Our target is the antibiotic biosynthesis monooxygenase from Streptomyces, possibly one domain of it.

Target sequence: MRHTSPWSGTASPVASSPRDSRYSKGARVSEGFGLVVRFSLRDQEAAKAFDALCAVTLEGIKGAEPGTLTYMVHVPEGEPLQRVFYELYADRQAFAAHEAQPHTRHFLAQREQYLAGVEVTFLDAITGKRAERTGSVD

Starting binder: DDEAVRAIRRKLERLLARYGAPPDAPHRYNVYLGDLPIRITATPERLAIALLRQFGVPPDRIRFELDR

Folding the sequences together gives this model.
Amino acid sequence: MRHTSPWSGTASPVASSPRDSRYSKGARVSEGFGLVVRFSLRDQEAAKAFDALCAVTLEGIKGAEPGTLTYMVHVPEGEPLQRVFYELYADRQAFAAHEAQPHTRHFLAQREQYLAGVEVTFLDAITGKRAERTGSVD
Amino acid sequence: DDEAVRAIRRKLERLLARYGAPPDAPHRYNVYLGDLPIRITATPERLAIALLRQFGVPPDRIRFELDR
């Protein structure tokens, strides 16, 4: 088997780049539209059913929503009957597209039976870092 | 849909005026859908849209409080 040295590799990173001024006239490029949602679940049975509903919904999101940039469901530490969603969309139109999906409409119709409370905060993204997934050959 | 959004917005504007709160700013609301408590921080327009699209709530079934 041939060995190739991976030590080569980085071209010099030095570049002088002129600024792109197309939007310097006060126009803004949106970094995204997001929301945080906290759900309180009624009991352990409701939480299990809610999680199953979320899993099915997330499969639809993965398959049909290129404008949904992040969709994460969390259990806050020490709070087994709470769920915190963080959602990020490319823009408000991408959020509206998500709302219109059959899997989203199903989620919205079915979730109420499991809930004891909801808290919603809408977000305009300012800046951030998201990991870029790269395919790896194993 | 536009008329339902406007109806909710009118209720919100009256509430905000009663508290002397700026009508175009985001505020924290307590909303009650039957027994389900919903807390939302939003502008009046975003709140009205969310209540219709996310919760499917007709204008005559919504109670609002400003969360102070």

Every structure, contact and binding effect I describe is a model's prediction, not an experimental finding.

Our first mutant is R39→P, in the binder's second strand. In the reference, R39 forms backbone-to-backbone hydrogen bonds with the target's V118 and V120, and its side chain lies along E119 and forms a salt bridge with it. With R39→P, this binder is predicted to grip the target much worse. The model no longer settles on a trustworthy arrangement, so there are no new contacts to read. Proline probably hurts twice here: it carries no charge to offer E119, and its backbone is limited in hydrogen bonding. The reference stays.

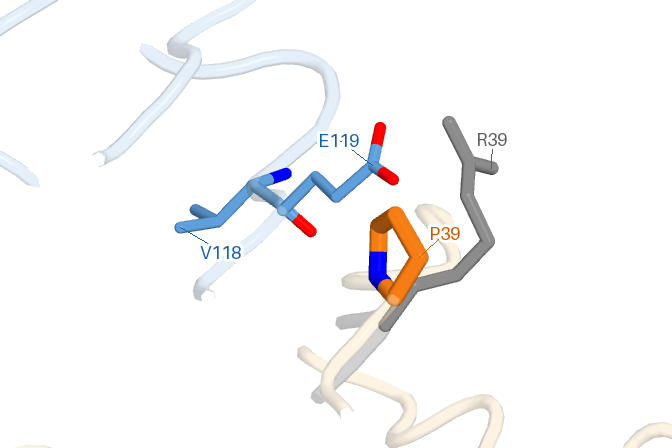
Close-up of R39→P laid onto the earlier design's pose, with the old side chain gray, the new one orange and the target's V118 and E119 blue. Only one of the repeated predictions is pictured each time, with dashes for its possible hydrogen bonds; the text counts only contacts that most of the models share.

Two residues back in the same strand, we try P37→Q. P37 rests against the target's G117 and shares a backbone-to-backbone hydrogen bond with V118. Introducing P37→Q is predicted to lower binding to the target. The hydrogen bond survives, but the G117 contact goes. Nearby, binder residue R28 loses its salt bridge with E119, L36 leaves A116, and I38 leaves V118. Perhaps a polar side chain suits this nonpolar patch less well. We keep the reference.

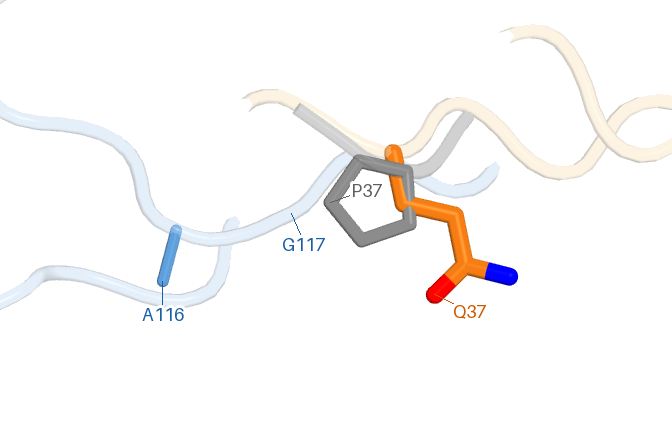
Close-up of P37→Q, with the target's A116 and G117 drawn.

At the far end of that strand sits A42, a small residue against the target's F122. The substitution is A42→R. Relative to the reference, A42→R seems, in the model, to strongly disfavor complex formation with the target. The predicted pose is too uncertain to give contacts for R42. A plausible reason is size: arginine is far bulkier than alanine. The reference is unchanged.

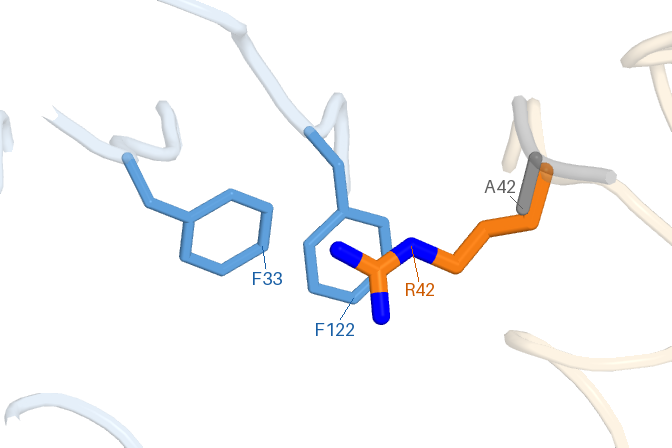
Close-up of A42→R laid onto the earlier design's pose, with the target's F33 and F122 drawn.

Now to the binder's second helix, and R46→W. R46 lies against the target's F33 and F122, and also sits near R92, a like charge. Predicted engagement of the target by the R46→W mutant wanes. W46 contacts F95 instead, giving up both F33 and F122. So removing the like charge near R92 and adding an aromatic ring doesn't pay here; the lost contacts may matter more. R46 stays.

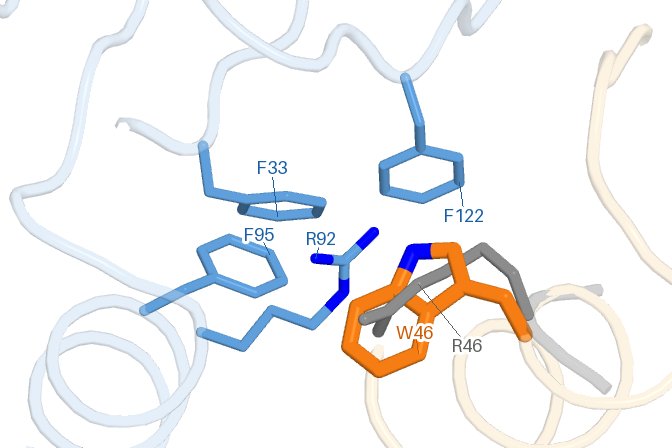
Close-up of R46→W, with the target's F33, R92, F95 and F122 drawn.

The next substitution, F64→V, is in the binder's third strand, where F64 has no steady contact with the target. With F64→V, this binder is predicted to grip the target better. V64 doesn't touch the target either, so the contacts can't tell us why. We carry F64→V forward, and it becomes part of the reference.

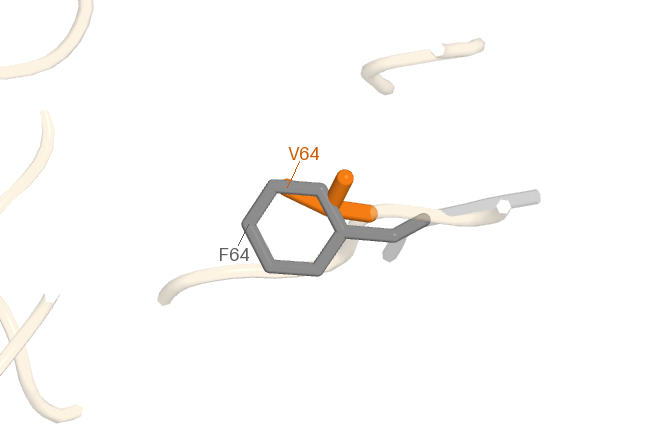
Close-up of F64→V, with no target residue close enough to be drawn.

Back in the second strand, we test I40→V. I40 packs against the target's V120 and F122. Introducing I40→V is predicted to lower binding to the target by a wide margin. Yet V40 still reaches both V120 and F122. Valine is slightly smaller than isoleucine, but the listed contacts don't explain so large a drop. I40 stays in the reference.

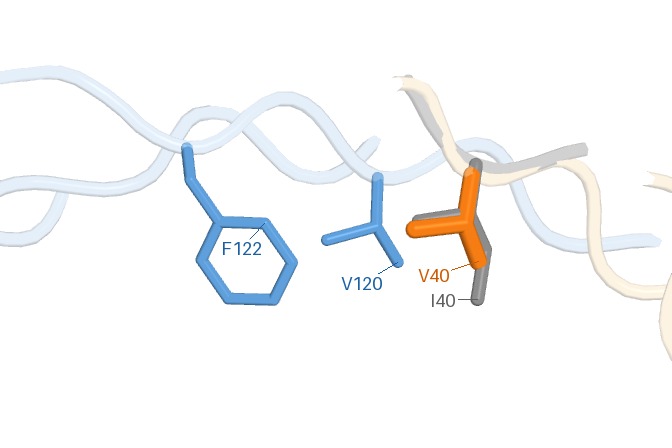
Close-up of I40→V, with the target's V120 and F122 drawn.

In the second helix, F55 sits against the target's V118, and the mutant is F55→A. Relative to the reference, F55→A seems, in the model, to disfavor complex formation with the target. The whole pose shifts. A55 only grazes R105 and A109, and binder residue Q54 loses its hydrogen bonds to E99 and R111. New contacts to E112, from L36 and a salt bridge from R61, don't make up for it. Losing a large aromatic side chain is the likely cause. We return to the reference.

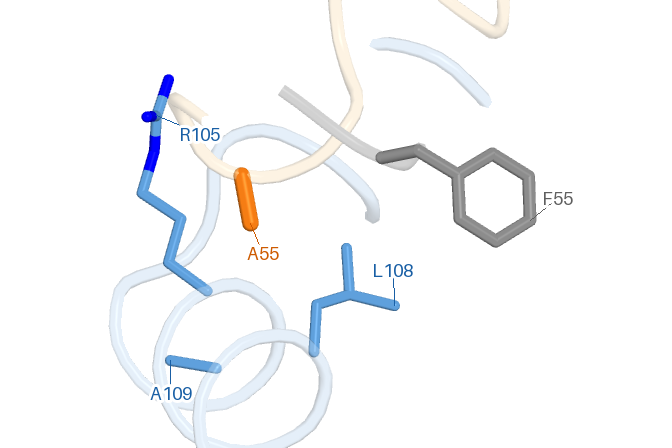
Close-up of F55→A, with the old binder laid onto the new pose and the target's R105, L108 and A109 drawn.

I38, in the second strand, also packs against the target's V118. Here we try I38→Q. Predicted engagement of the target by the I38→Q mutant wanes sharply. No reliable pose comes out, so Q38 has no contacts we can trust. The simplest inference is polarity: glutamine is a poor replacement for a greasy side chain facing a valine. I38 remains.

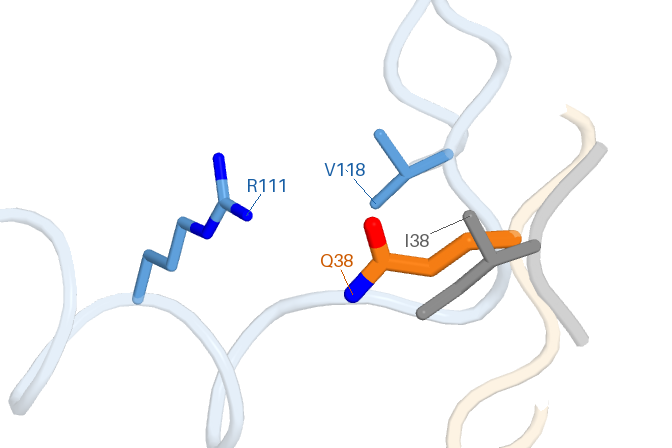
Close-up of I38→Q, with the target's R111 and V118 drawn.

Next is Q54→T. In the second helix, Q54 hydrogen-bonds to the target's E99, and its backbone hydrogen-bonds to R111. With Q54→T, this binder is predicted to grip the target worse. T54 keeps the bond to E99 but loses the one to R111. Around it, A42 drops its contact with F122, and R53 drops its packing on E99. Threonine is shorter than glutamine, which may be why the neighborhood loosens. The reference holds.

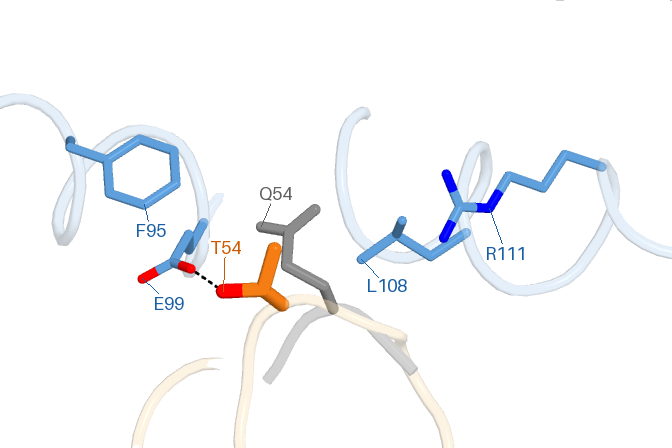
Close-up of Q54→T, with the target's F95, E99, L108 and R111 drawn.

One position earlier, R53 packs against the target's E99 and forms a salt bridge with it. The substitution is R53→E. Introducing R53→E is predicted to lower binding to the target drastically. E53 makes only slight contact with E99 and L108. Two negative charges now face each other where opposite charges used to pair, and that probably costs a good deal. R53 stays.

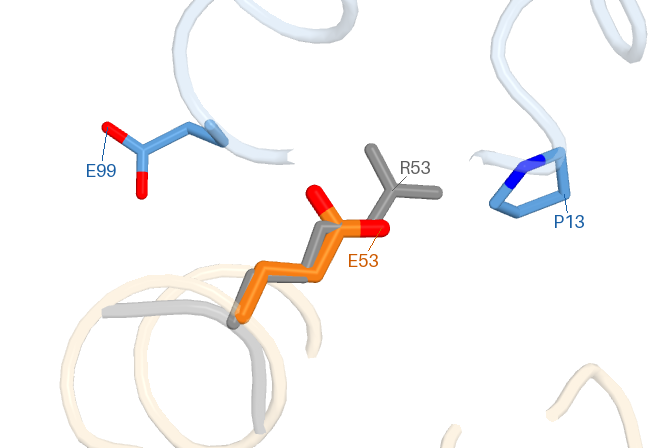
Close-up of R53→E, with the old binder laid onto the new pose and the target's P13 and E99 drawn.

We come back to R46, which touches the target's F33 and F122 close to R92, this time with R46→Q. Relative to the reference, R46→Q seems, in the model, to strongly disfavor complex formation with the target. The pose shifts, and Q46 keeps F122 but not F33. Tryptophan lost F33 as well, so that contact may be part of what arginine provides. The reference is unchanged.

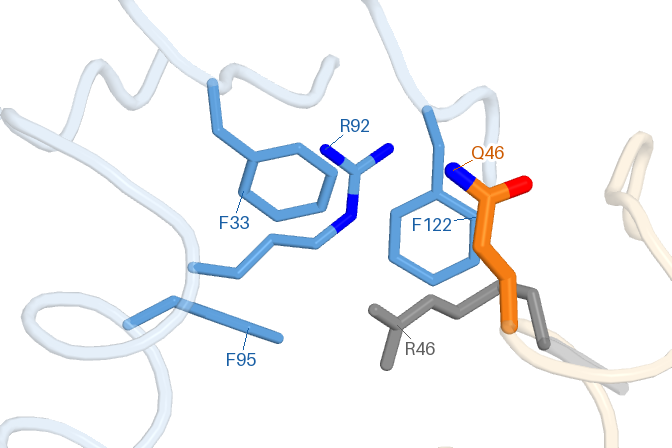
Close-up of R46→Q, with the target's F33, R92, F95 and F122 drawn.

Now a triple mutant: A42→F + R46→A + R53→L. In the reference, A42 touches the target's F122, R46 touches F33 and F122, and R53 pairs with E99. Predicted engagement of the target by this mutant wanes severely. The model gives no dependable pose for any of the three. The set adds bulk at 42 and removes two positive charges, but we can't say which change does the damage. None is kept.

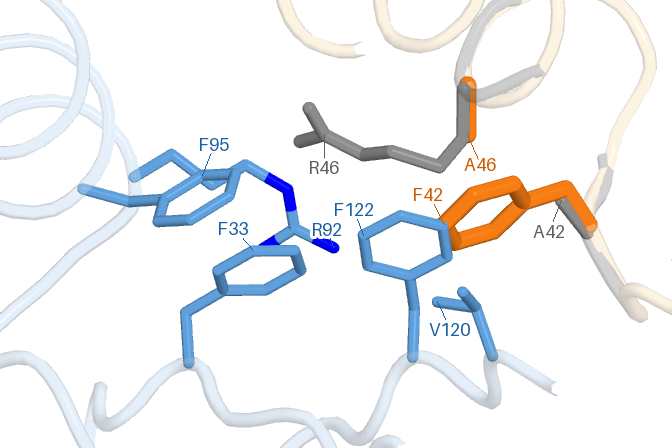
Close-up of A42→F and R46→A laid onto the earlier design's pose, with the target's F33, R92, F95, V120 and F122 drawn.

In the binder's first strand, L33 only brushes the target's E112. We try L33→K. With L33→K, this binder is predicted to grip the target better. K33 packs against E112 and forms a salt bridge with it. Elsewhere, F55 gains V120 while L36 gives up V118. Opposite charges meeting at E112 is the natural explanation. L33→K joins F64→V in the reference.

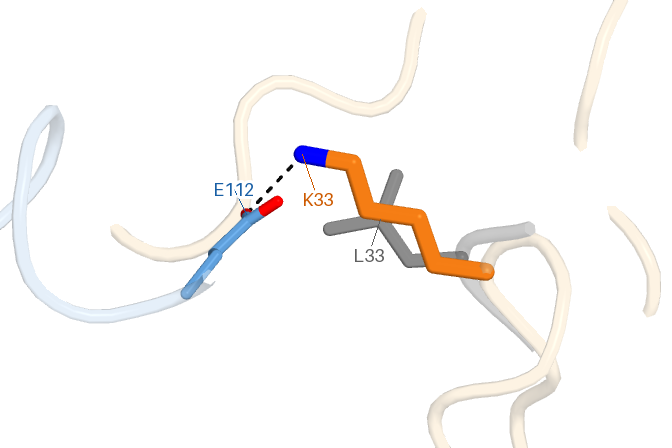
Close-up of L33→K, with the target's E112 drawn.

Another triple follows, all in the second strand: L36→F + R39→K + T41→G. L36 packs on the target's L115, A116 and G117. R39 lies along E119 and bonds through its backbone to V118 and V120, and T41 does the same to V120. Introducing the three together is predicted to lower binding to the target. Yet F36 keeps its contacts and adds E112 and V118, while K39 and G41 keep all of theirs. The contacts don't explain the loss, and we can't assign it to one change. The reference stays.

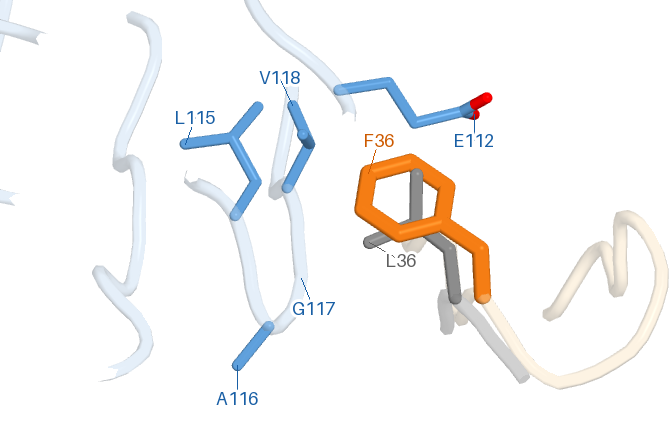
Close-up of L36→F, with the target's E112, L115, A116, G117 and V118 drawn.

The next mutant is I38→V + Q54→M + F55→L. I38 packs on the target's V118, Q54 hydrogen-bonds to E99 and R111, and F55 packs on V118 and V120. Relative to the reference, this combination seems, in the model, to disfavor complex formation with the target. V38 still holds V118. M54 trades both hydrogen bonds for packing on V120 and F122, and L55 just touches R111. L36 gains V118, but R28 loses its salt bridge with E119. The lost hydrogen bonds may contribute, though the three effects can't be separated. None is carried forward.

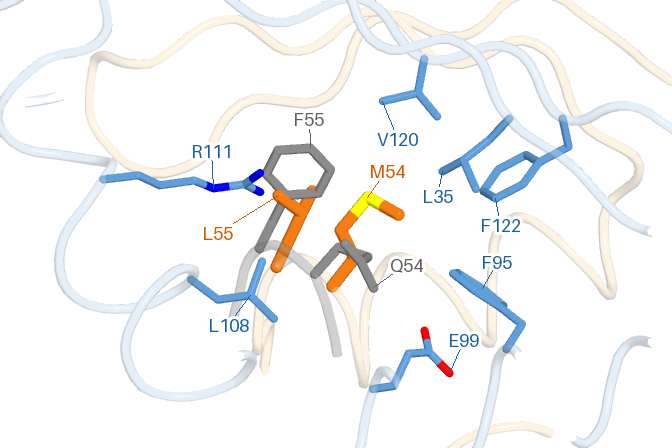
Close-up of Q54→M and F55→L, with the target's L35, F95, E99, L108, R111, V120 and F122 drawn.

R10, in the binder's first helix, has no steady contact with the target. The substitution is R10→A. Predicted engagement of the target by the R10→A mutant persists about unchanged. A10 makes no contact either, and although L36 picks up V118, that brings no clear gain. A position away from the interface may simply tolerate the change. With nothing to choose between them, the reference keeps R10.

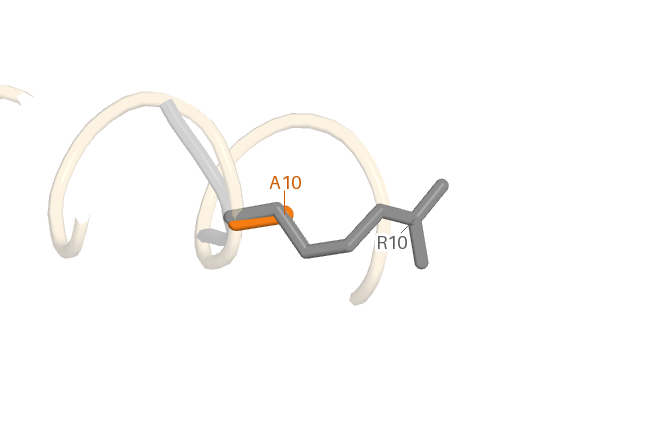
Close-up of R10→A, with no target residue close enough to be drawn.

Then we have V5→I + A7→E + A50→T. V5 and A7, in the first helix, don't touch the target; A50, in the second, packs on F122. With these three, this binder is predicted to grip the target better. I5 and E7 still make no contact, and T50 stays on F122. L36 gains V118, while F55 loses V120. The contacts don't show which substitution helps, so the credit belongs to the set. All three enter the reference.

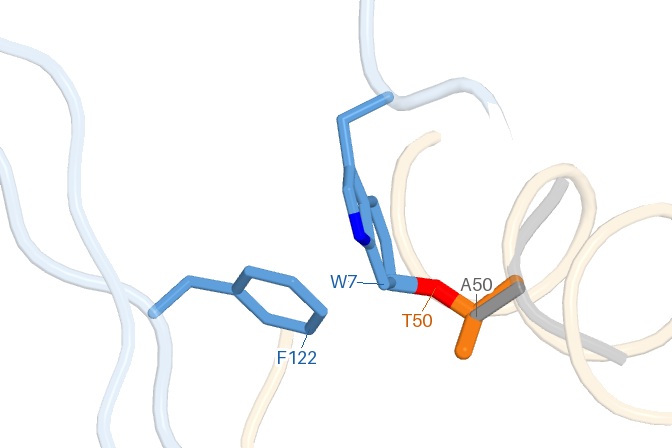
Close-up of A50→T, with the target's W7 and F122 drawn.

That mutant is our overall best, predicted to bind far better than the starting design. It carries V5→I, A7→E, L33→K, A50→T and F64→V.

Final binder: DDEAIREIRRKLERLLARYGAPPDAPHRYNVYKGDLPIRITATPERLAITLLRQFGVPPDRIRVELDR

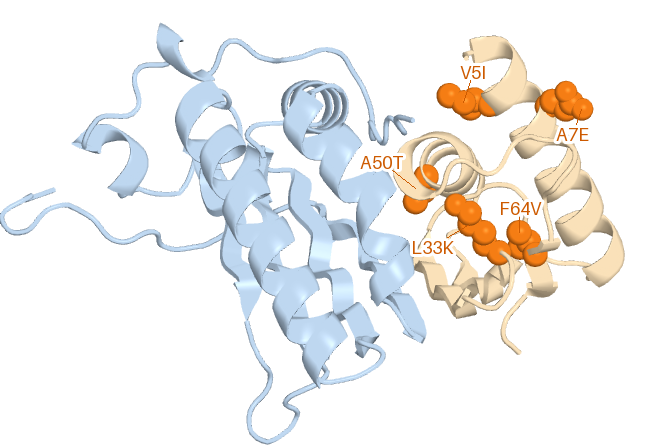
The whole final complex, with the target pale blue, the binder pale orange, and the side chains that differ from the start shown as orange spheres.

So what does this target want from a binder? The predictions favor a second strand, residues 36 to 42, lying along the target's 115 to 122 stretch. Backbone hydrogen bonds from 37, 39 and 41 reach V118 and V120, so avoid proline at 39, but keep the one at 37. Positions 38 and 40 want greasy side chains: glutamine fails at 38, and even valine falls short at 40. Position 42 favors something small; arginine fails there, and phenylalanine failed only as part of a triple.

On the second helix, keep arginine at 46, where neither tryptophan nor glutamine replaces it. Keep a positive charge at 53, never glutamate; in the final model, R53 hydrogen-bonds to the target's S5 and P6 instead of pairing with E99. Glutamine suits 54, and a large aromatic suits 55, where alanine is worse. Threonine is acceptable at 50, though its own contribution is untested.

Finally, lysine at 33 answers the target's E112, the clearest gain with a visible reason. And F64→V reminds us that a residue far from the interface can matter in the predictions without the contacts telling us why.